Scientist: How does an antibody grip a sheet of exposed, greasy side chains while also accommodating the polar and charged groups around it?

Colleague: That is the problem posed by this site on the ATP synthase epsilon chain from Micrococcales. Every structure and binding outcome here is predicted by computation, and none is measured.

Scientist: The target sequence is: MSTLQVELVAADRKVWEGPANQVSARSIDGDLGILPGHQPILAVLVQGEVRIHHDGTVGTAVIDNGFLSVNKDVVTIVAEDVDASKLGA

The starting antibody Fv, numbered sequentially along each chain, is: VH: QVQLVQSGAEVKKPGASVKVSCKASGYTFTYYLINWVRQAPRQGLEWMGMILNKYPFIRYAQKFKDRVTMTRDTSTSTVYMELSSLRSEDTAVYYCARQDLKGDYTYAPQYWGQGTLVTVSS VL: DIVMTQTPLSLSVTPGQPASISCRSSESLLNSNGDNFLYWYLHKPGQPPQLLIYLASNRASGVPDRFSGSGSGTDFTLKISRVEAEDVGVYYCMQGYTIPYTFGGGTKVEIK

The predicted pose of the binder on its target:
């Protein structure tokens, strides 16, 4: 089973990247749960938590507003402001 | 009404660069992608890339990745496509096309600019 | 990249007669929600492309009901029940399932 490759970008800076089993986020159209094999998606994110399941733990980042892209198990999350203190830098 | 107004036609020599602007007006909300699509004479439509109107999200078609740069000016709701190292086969009409990220058309460009003819000749 | 194959390359149609255009994709365009990310555009000379059909079967706003789209997965069809002079142009299918978005080669529709 492949994993997700996640990148979390604040402004132009990559805040976090790595493999994950799952990513959860809040979009304007409802909550998203992304697993490996997820169909391609482009989504606008609202203020809230992004949760990244990796290495048997759950890391959390808090974003203002943002955008999420999934394509071929690559998850890109872009926001202007990111609080990644609970993500395990 | 959503409108996309592009900059005017350009004539360039091989090796030069061209920068085409696309100004969006008519409020729908918050977030949309601007796609760039071109059509060379007697050829079909070819997608070049996309840029989100807000946040740093840009994707280029592999064919153009080394020669295209897309930028935006959020204060004027304008996006730009710059194509460098021009060749004669880059002669085409270049379109910007807006893809909304909510509603029935979320997954395809619906609103198109009028097109910008770029002619590359020596 | 998803390859879109369109047939025929051209059609010459008597006014008032039907026309049918086929589009095939190298990969399925059907998502888990049951939507097919297939789009039909009409491109007339001197004008930008015009969206006719979104999500395989839905007419865009203002598009006459003589246009209909059908199909699922990898096989799609655009039908014009009665071709009119204003329908002349080049028709393109496009997949919007994943980037890069890709277009079929086009079908030129003419009145004979």
């Amino acid at each position: 089973m492949s994993t997700l490759q996640v990148e979390l970008v604040a402004a132009d800076r990559k805040v976090w990247e790595g493999p994950a089993n799952q990513v959860s986020a809040r979009s304007i159209d409802g909550d998203l749960g992304i697993l490996p094999g997820h169909q391609p998606i482009l989504a606008v994110l609202v203020q809230g938590e992004v949760r990244i399941h990796h290495d048997g733990t759950v890391g959390t980042a808090v974003i203002d507003n943002g955008f999420l892209s999934v394509n071929k198990d690559v998850v890109t999350i872009v926001a202007e402001d990111v609080d990644a203190s609970k993500l395990g830098a | 009404q959503v409108q996309l107004v592009q900059s005017g036609a350009e004539v360039k020599k091989p090796g030069a660069s061209v920068k085409v602007s696309c100004k969006a007006s008519g409020y729908t909300f918050t977030y949309y992608l601007i796609n760039w699509v071109r059509q060379a004479p007697r050829q079909g439509l070819e997608w070049m890339g996309m840029i989100l109107n807000k946040y740093p999200f840009i994707r280029y078609a592999q064919k153009f990745k080394d020669r295209v740069t897309m930028t935006r000016d959020t204060s004027t709701s304008t996006v730009y496509m710059e194509l460098s190292s021009l060749r004669s086969e880059d002669t085409a009409v270049y379109y910007c096309a807006r893809q909304d990220l909510k509603g029935d058309y979320t997954y395809a460009p619906q609103y198109w600019g009028q097109g910008t003819l770029v002619t590359v000749s020596s | 990249d998803i390859v879109m194959t369109q047939t025929p390359l051209s059609l010459s149609v008597t006014p008032g007669q039907p026309a049918s255009i086929s589009c095939r994709s190298s990969e399925s365009l059907l998502n888990s929600n049951g939507d097919n990310f297939l789009y039909w555009y009409l491109h007339k000379p001197g004008q930008p492309p015009q969206l006719l059909i979104y999500l395989a079967s839905n007419r865009a706003s203002g598009v006459p009901d003589r246009f209909s789209g059908s199909g699922s997965g990898t096989d799609f069809t655009l039908k014009i029940s009665r071709v009119e002079a204003e329908d002349v142009g080049v028709y393109y299918c496009m997949q919007g399932y994943t980037i890069p978005y890709t277009f079929g080669g086009g079908t030129k529709v003419e009145i004979k």

The first round combines VH Tyr55→Leu and VH Lys102→Leu. What do the original residues touch?

Colleague: VH Tyr55, in CDR-H2, lies against target Gly66, Val78, Ala79 and Glu80, while VH Lys102, in CDR-H3, meets target Ile28. The predicted effect is strongly positive, and this variant becomes the parent sequence. VH Leu55 keeps the same neighbours, VH Leu102 adds target Val44, and VH Tyr31 gains target Asn65. Leucine may fit these largely nonpolar surfaces better, but the round cannot separate the two changes.

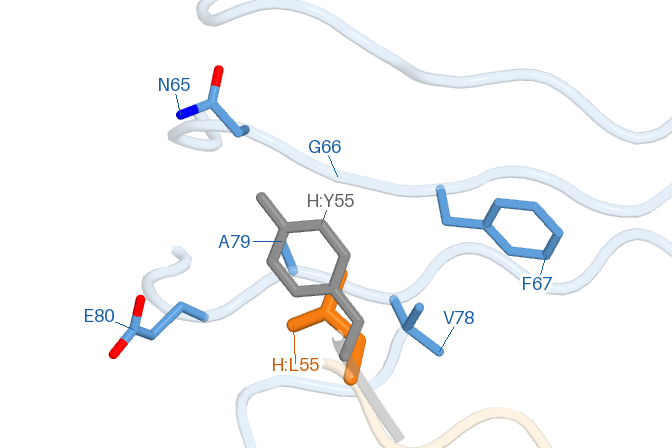
VH Tyr55→Leu beside target Asn65, Gly66, Phe67, Val78, Ala79 and Glu80, with the old side chain gray, the new one orange and target residues blue. In every panel, a dashed line is a polar contact in that particular model; the discussion ignores those that don't recur across predictions.

Scientist: What about VL Ser32→Glu, in CDR-L1?

Colleague: The serine hydrogen-bonds to target Gln39, with both backbone and side-chain bonding involved. Here the predicted effect is strongly negative, so the parent sequence stays. The antibody shifts, and the glutamate only grazes target Ile28, Asp29 and Gly30. A longer, charged side chain probably cannot reproduce serine's close polar fit.

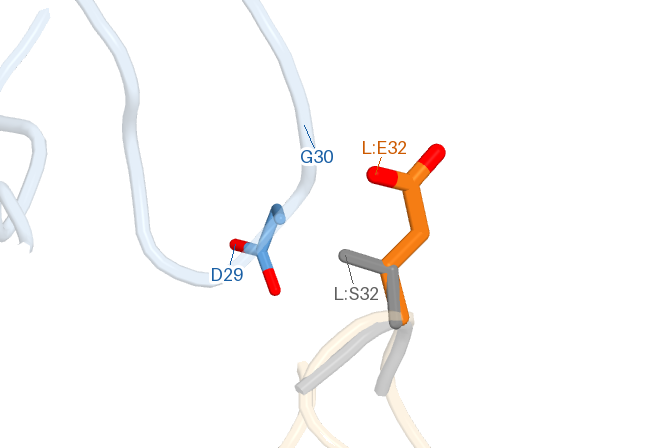
VL Ser32→Glu near target Asp29 and Gly30, with the old binder laid onto the new pose.

Scientist: And VH Tyr31→Ile together with VH Phe57→Tyr?

Colleague: VH Tyr31, in CDR-H1, touches target Val44, Asn65 and Gly66; VH Phe57, in CDR-H2, touches target Phe67, Ser69 and Thr76. The prediction is essentially neutral, and neither change is kept. The isoleucine retains only target Val44, while the new tyrosine adds target Val78 and a hydrogen bond to Ser69. A loss at one position may offset a gain at the other.

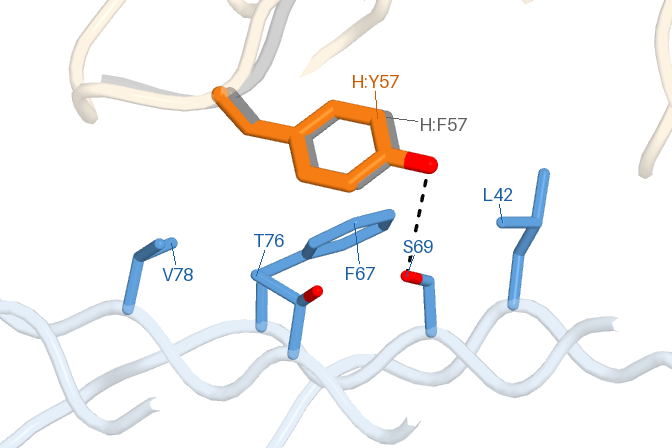
VH Phe57→Tyr among target Leu42, Phe67, Ser69, Thr76 and Val78.

Scientist: What does VH Thr30→Arg do?

Colleague: This CDR-H1 threonine has no lasting contact with the target. The change has a positive predicted effect and joins the parent sequence. The arginine forms a salt bridge with target Glu80, which also gains a hydrogen bond from VH Tyr31. The long, positive side chain seems to reach an acidic group that threonine cannot.

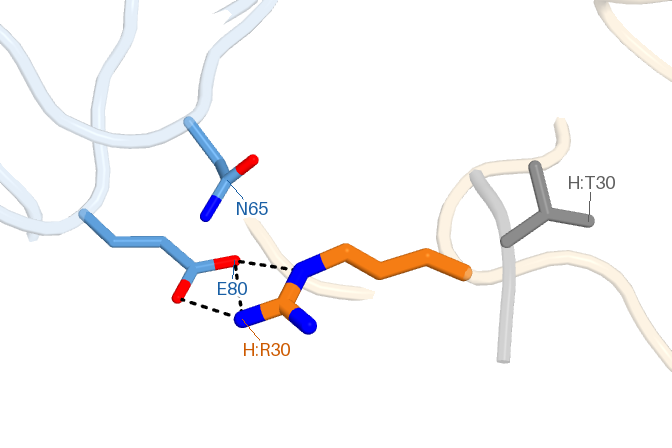
VH Thr30→Arg with target Asn65 and Glu80.

Scientist: How about VH Asp104→Thr, in CDR-H3?

Colleague: The aspartate makes no consistent target contact. The predicted effect is neutral, leaving the parent sequence as it is. Threonine does not engage the target either, which probably explains why removing the charge matters little.

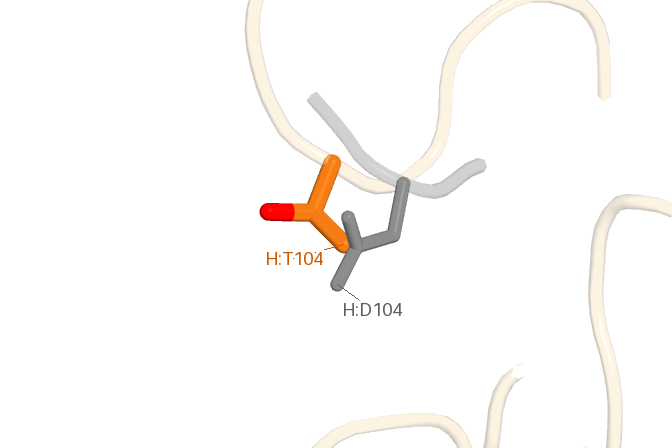
VH Asp104→Thr, with no target residue close enough to be drawn.

Scientist: Suppose VH Pro56→Leu comes with VH Arg59→Leu.

Colleague: In CDR-H2, the proline rests against target Ala11 and Val78, and the arginine hydrogen-bonds to target Thr76. The pair has a large negative predicted effect and is dropped. No reliable binding arrangement emerges, so there are no new contacts to read. Losing proline's backbone constraint, arginine's hydrogen bond, or both could be responsible.

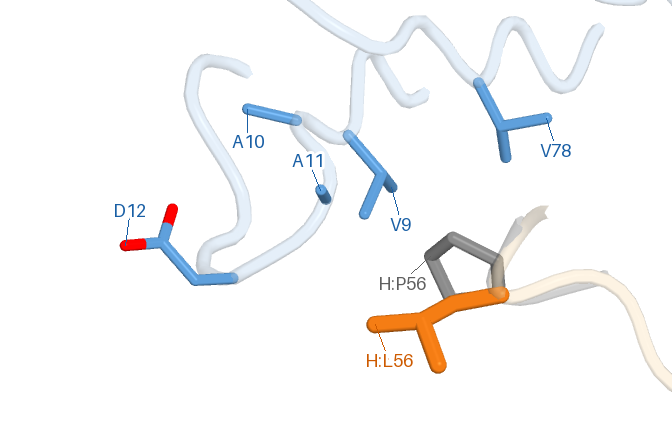
VH Pro56→Leu laid onto the earlier design's pose, near target Val9, Ala10, Ala11, Asp12 and Val78.

Scientist: What happens with VL Thr98→Glu, in CDR-L3?

Colleague: The threonine touches target Pro40 and hydrogen-bonds to Asn71. The predicted effect is about neutral, so the parent sequence keeps threonine. Glutamate holds on to target Pro40 and trades the hydrogen bond for a salt bridge with target Lys72, apparently a roughly even exchange.

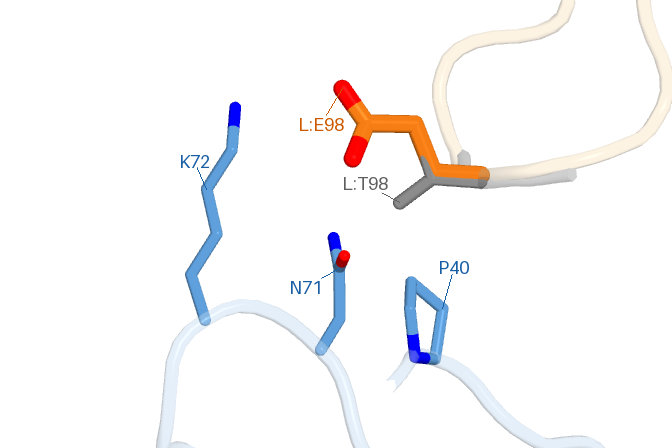
VL Thr98→Glu beside target Pro40, Asn71 and Lys72.

Scientist: Next comes VH Leu33→Lys with VH Phe57→Arg. Where do those sit?

Colleague: VH Leu33, in CDR-H1, brushes target Leu42, and VH Phe57 now covers target Phe67, Ser69, Thr76 and Val78. The prediction is strongly negative, and both changes are discarded. The antibody cannot be placed with confidence. Burying positive charges against this mostly nonpolar patch is probably costly, though the share of each change is unknown.

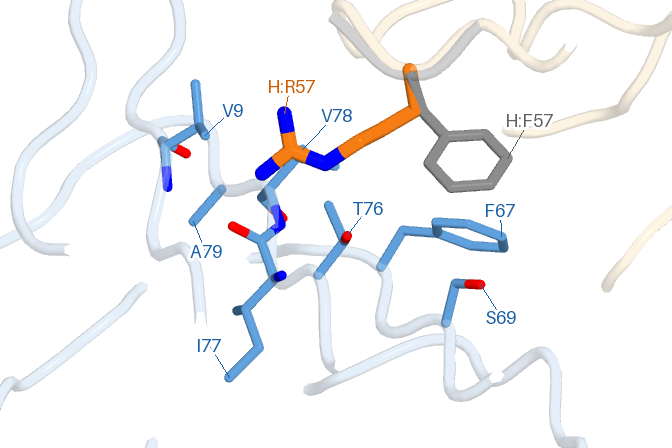
VH Phe57→Arg laid onto the earlier design's pose, with target residues including Phe67, Ser69, Thr76 and Val78.

Scientist: And VH Tyr31→Leu with VH Phe57→Leu?

Colleague: The tyrosine contacts target Val44, Asn65 and Gly66 and hydrogen-bonds to Glu80, while the phenylalanine covers that same patch around target Phe67. The predicted effect is negative and large, so the parent sequence stands. The modelled complex is too uncertain to interpret. Leucine is hydrophobic but lacks a broad, flat ring, so shape may matter at one or both positions, as may the tyrosine hydroxyl.

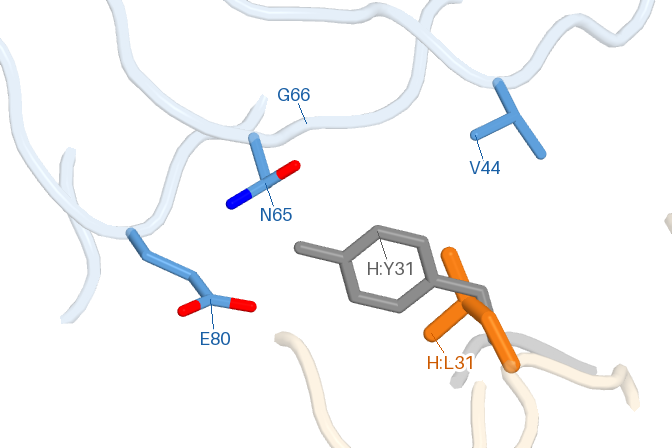
VH Tyr31→Leu laid onto the earlier design's pose, near target Val44, Asn65, Gly66 and Glu80.

Scientist: What follows from VH Arg30→Asp plus VL Ile99→Ser?

Colleague: The arginine pairs with target Glu80, and the isoleucine, in CDR-L3, has a backbone hydrogen bond with target Asn71. A strongly negative predicted effect rules this variant out. Neither replacement holds a steady contact, and VH Tyr31 loses target Gly66 and its hydrogen bond to Glu80. Aspartate plausibly repels that glutamate, although the VL change may contribute too.

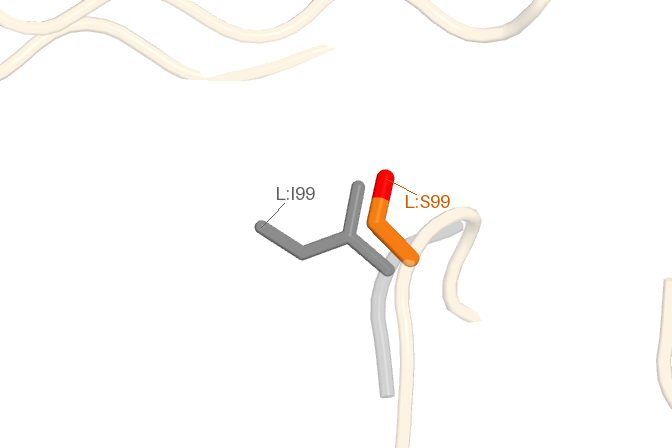
VL Ile99→Ser, with the old binder laid onto the new pose and no target residue close enough to be drawn.

Scientist: How do VH Gln99→Phe and VH Leu101→Ile fare together?

Colleague: Both are in CDR-H3, where the glutamine skims target Leu42 and the leucine sits against target Val44 and Phe67. Their predicted effect is negative, and they are not carried forward. Neither new residue settles on the target, VH Leu102 loses target Ile28, and VL Ile99 loses its bond to target Asn71. Isoleucine's branching near the backbone, or phenylalanine's bulk, may displace the loop.

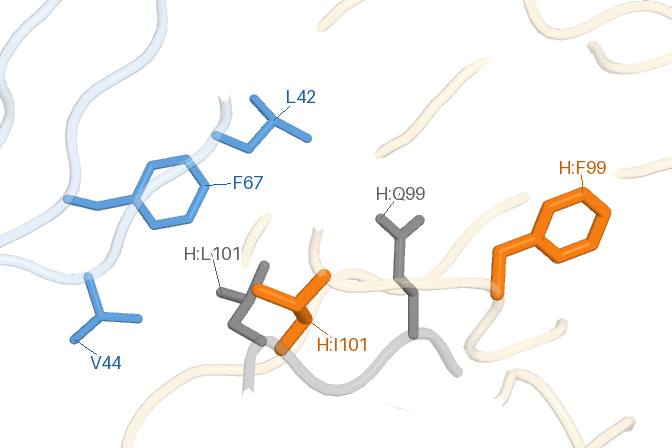
VH Leu101→Ile and VH Gln99→Phe with target Leu42, Val44 and Phe67.

Scientist: What about VH Leu52→Phe with VH Tyr107→Thr?

Colleague: The CDR-H2 leucine contacts target Phe67, and the CDR-H3 tyrosine lightly touches target Ile41 and Leu42. This round comes out strongly negative in the prediction, and the parent sequence is unchanged. VH Phe52 still meets target Phe67 and VH Leu102 gains target Val44, but VH Thr107 has no stable contact. VH Arg30 and Tyr31 both lose their bonds to target Glu80, and the tyrosine also loses target Gly66. A size change at either position may disturb how CDR-H1 sits.

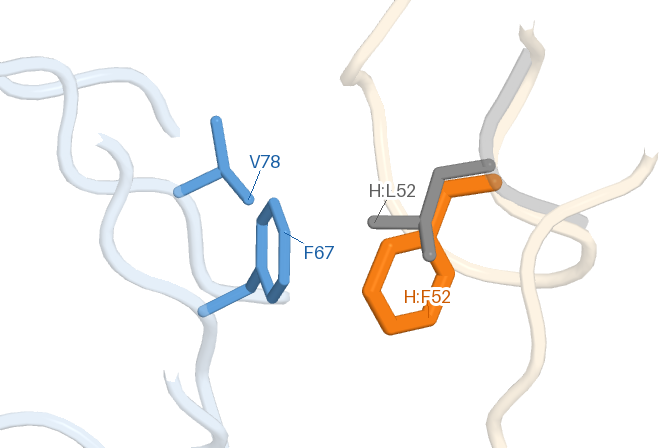
VH Leu52→Phe beside target Phe67 and Val78.

Scientist: And VH Leu102→Lys combined with VL Thr98→Glu?

Colleague: The leucine touches target Ile28, and the threonine contacts target Pro40 and Asn71. The predicted effect is positive, so both changes enter the parent sequence. VL Glu98 keeps target Pro40 and bridges to Lys72, VH Lys102 only grazes target Ile28, and VH Arg30 gains target Asn65. Since the glutamate alone is neutral, the lysine appears to help, by itself or in combination, though its contacts do not explain why. This also hints that VH Leu55 drives the first round's gain.

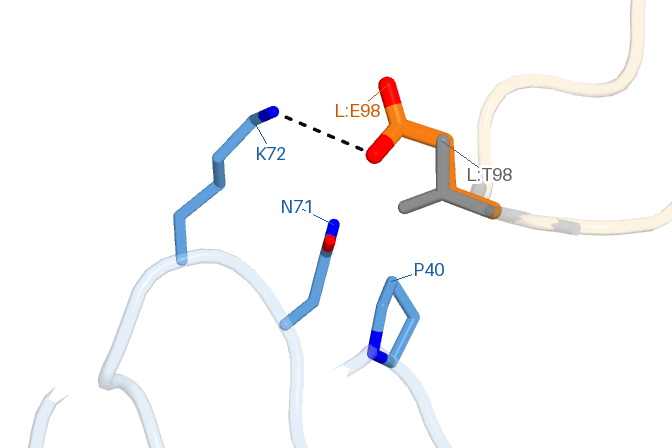
VL Thr98→Glu with target Pro40, Asn71 and Lys72.

Scientist: What does VH Leu52→Asp do alongside VH Asp104→Asn?

Colleague: The leucine leans on target Phe67, while the aspartate has no regular target partner. The predicted effect is sharply negative, and neither change is adopted. No dependable placement of the antibody results. Putting a carboxylate against an aromatic ring is the likelier cause, since VH position 104 tolerates threonine, but neither change is tested alone.

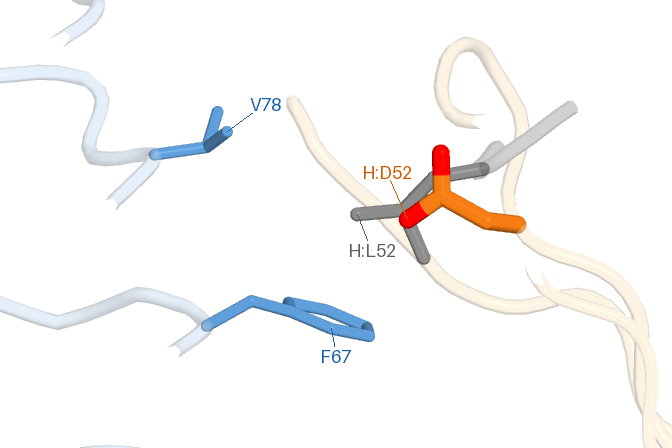
VH Leu52→Asp near target Phe67 and Val78.

Scientist: And VH Lys102→Asp with VH Asp104→Thr?

Colleague: The lysine just reaches target Ile28, and the aspartate remains unengaged. The prediction is roughly neutral, so the parent sequence is retained. VH Asp102 likewise grazes target Ile28, and VH Thr104 finds no steady partner. That suggests VH position 102 has no specific need for a positive charge.

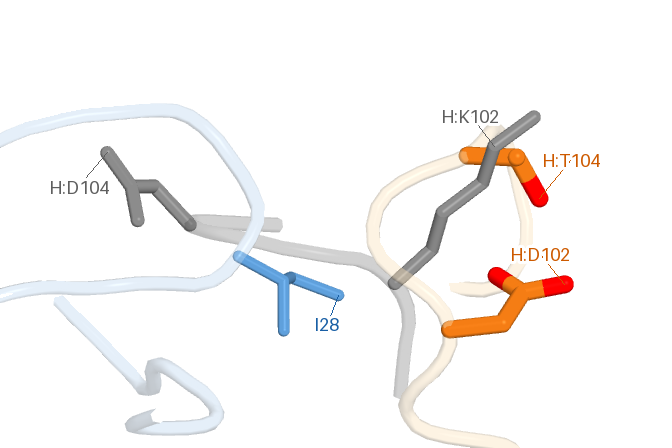
VH Asp104→Thr and VH Lys102→Asp with target Ile28, the old binder laid onto the new pose.

Scientist: Which design comes out best overall?

Colleague: It is the one carrying VH Thr30→Arg, VH Tyr55→Leu and VL Thr98→Glu, with VH Lys102 as at the start. Their combined predicted effect is strongly positive, and the interface is modelled with confidence. Its sequence is: VH: QVQLVQSGAEVKKPGASVKVSCKASGYTFRYYLINWVRQAPRQGLEWMGMILNKLPFIRYAQKFKDRVTMTRDTSTSTVYMELSSLRSEDTAVYYCARQDLKGDYTYAPQYWGQGTLVTVSS VL: DIVMTQTPLSLSVTPGQPASISCRSSESLLNSNGDNFLYWYLHKPGQPPQLLIYLASNRASGVPDRFSGSGSGTDFTLKISRVEAEDVGVYYCMQGYEIPYTFGGGTKVEIK

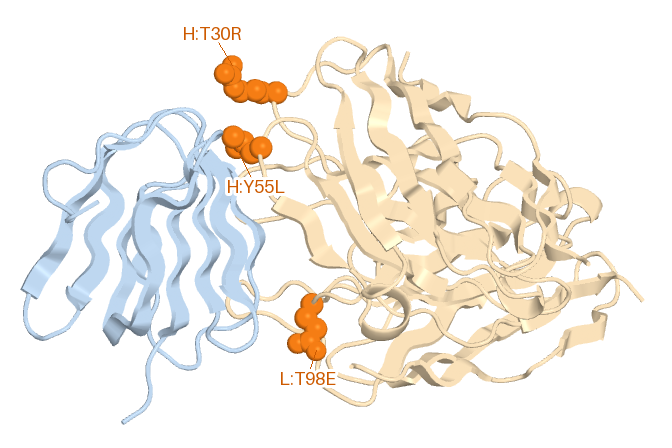
The whole final complex, with the target pale blue, the binder pale orange and side chains that differ from the start as orange spheres.

Scientist: So what does this target want from a binder?

Colleague: The predictions favor a closely fitted hydrophobic centre over target Val44, Phe67 and Val78: leucines at VH 52, 55 and 101, proline at VH 56 and an aromatic ring at VH 57. Around it, they favor matched polar partners, namely VH Arg30 and Tyr31 for target Glu80, VH Arg59 for target Thr76, and small VL Ser32 for target Gln39. VL Tyr97, Glu98 and Ile99 cover target Pro40, Asn71 and Lys72, with the glutamate showing a gain only alongside VH Lys102. VH 102 and 104 look permissive.

The predictions disfavor charge in the centre, an acid at VH 30 or VL 32, and treating hydrophobic side chains as interchangeable. Much of that rests on paired changes, so the clearest single-position preferences are VH Arg30 and VL Ser32.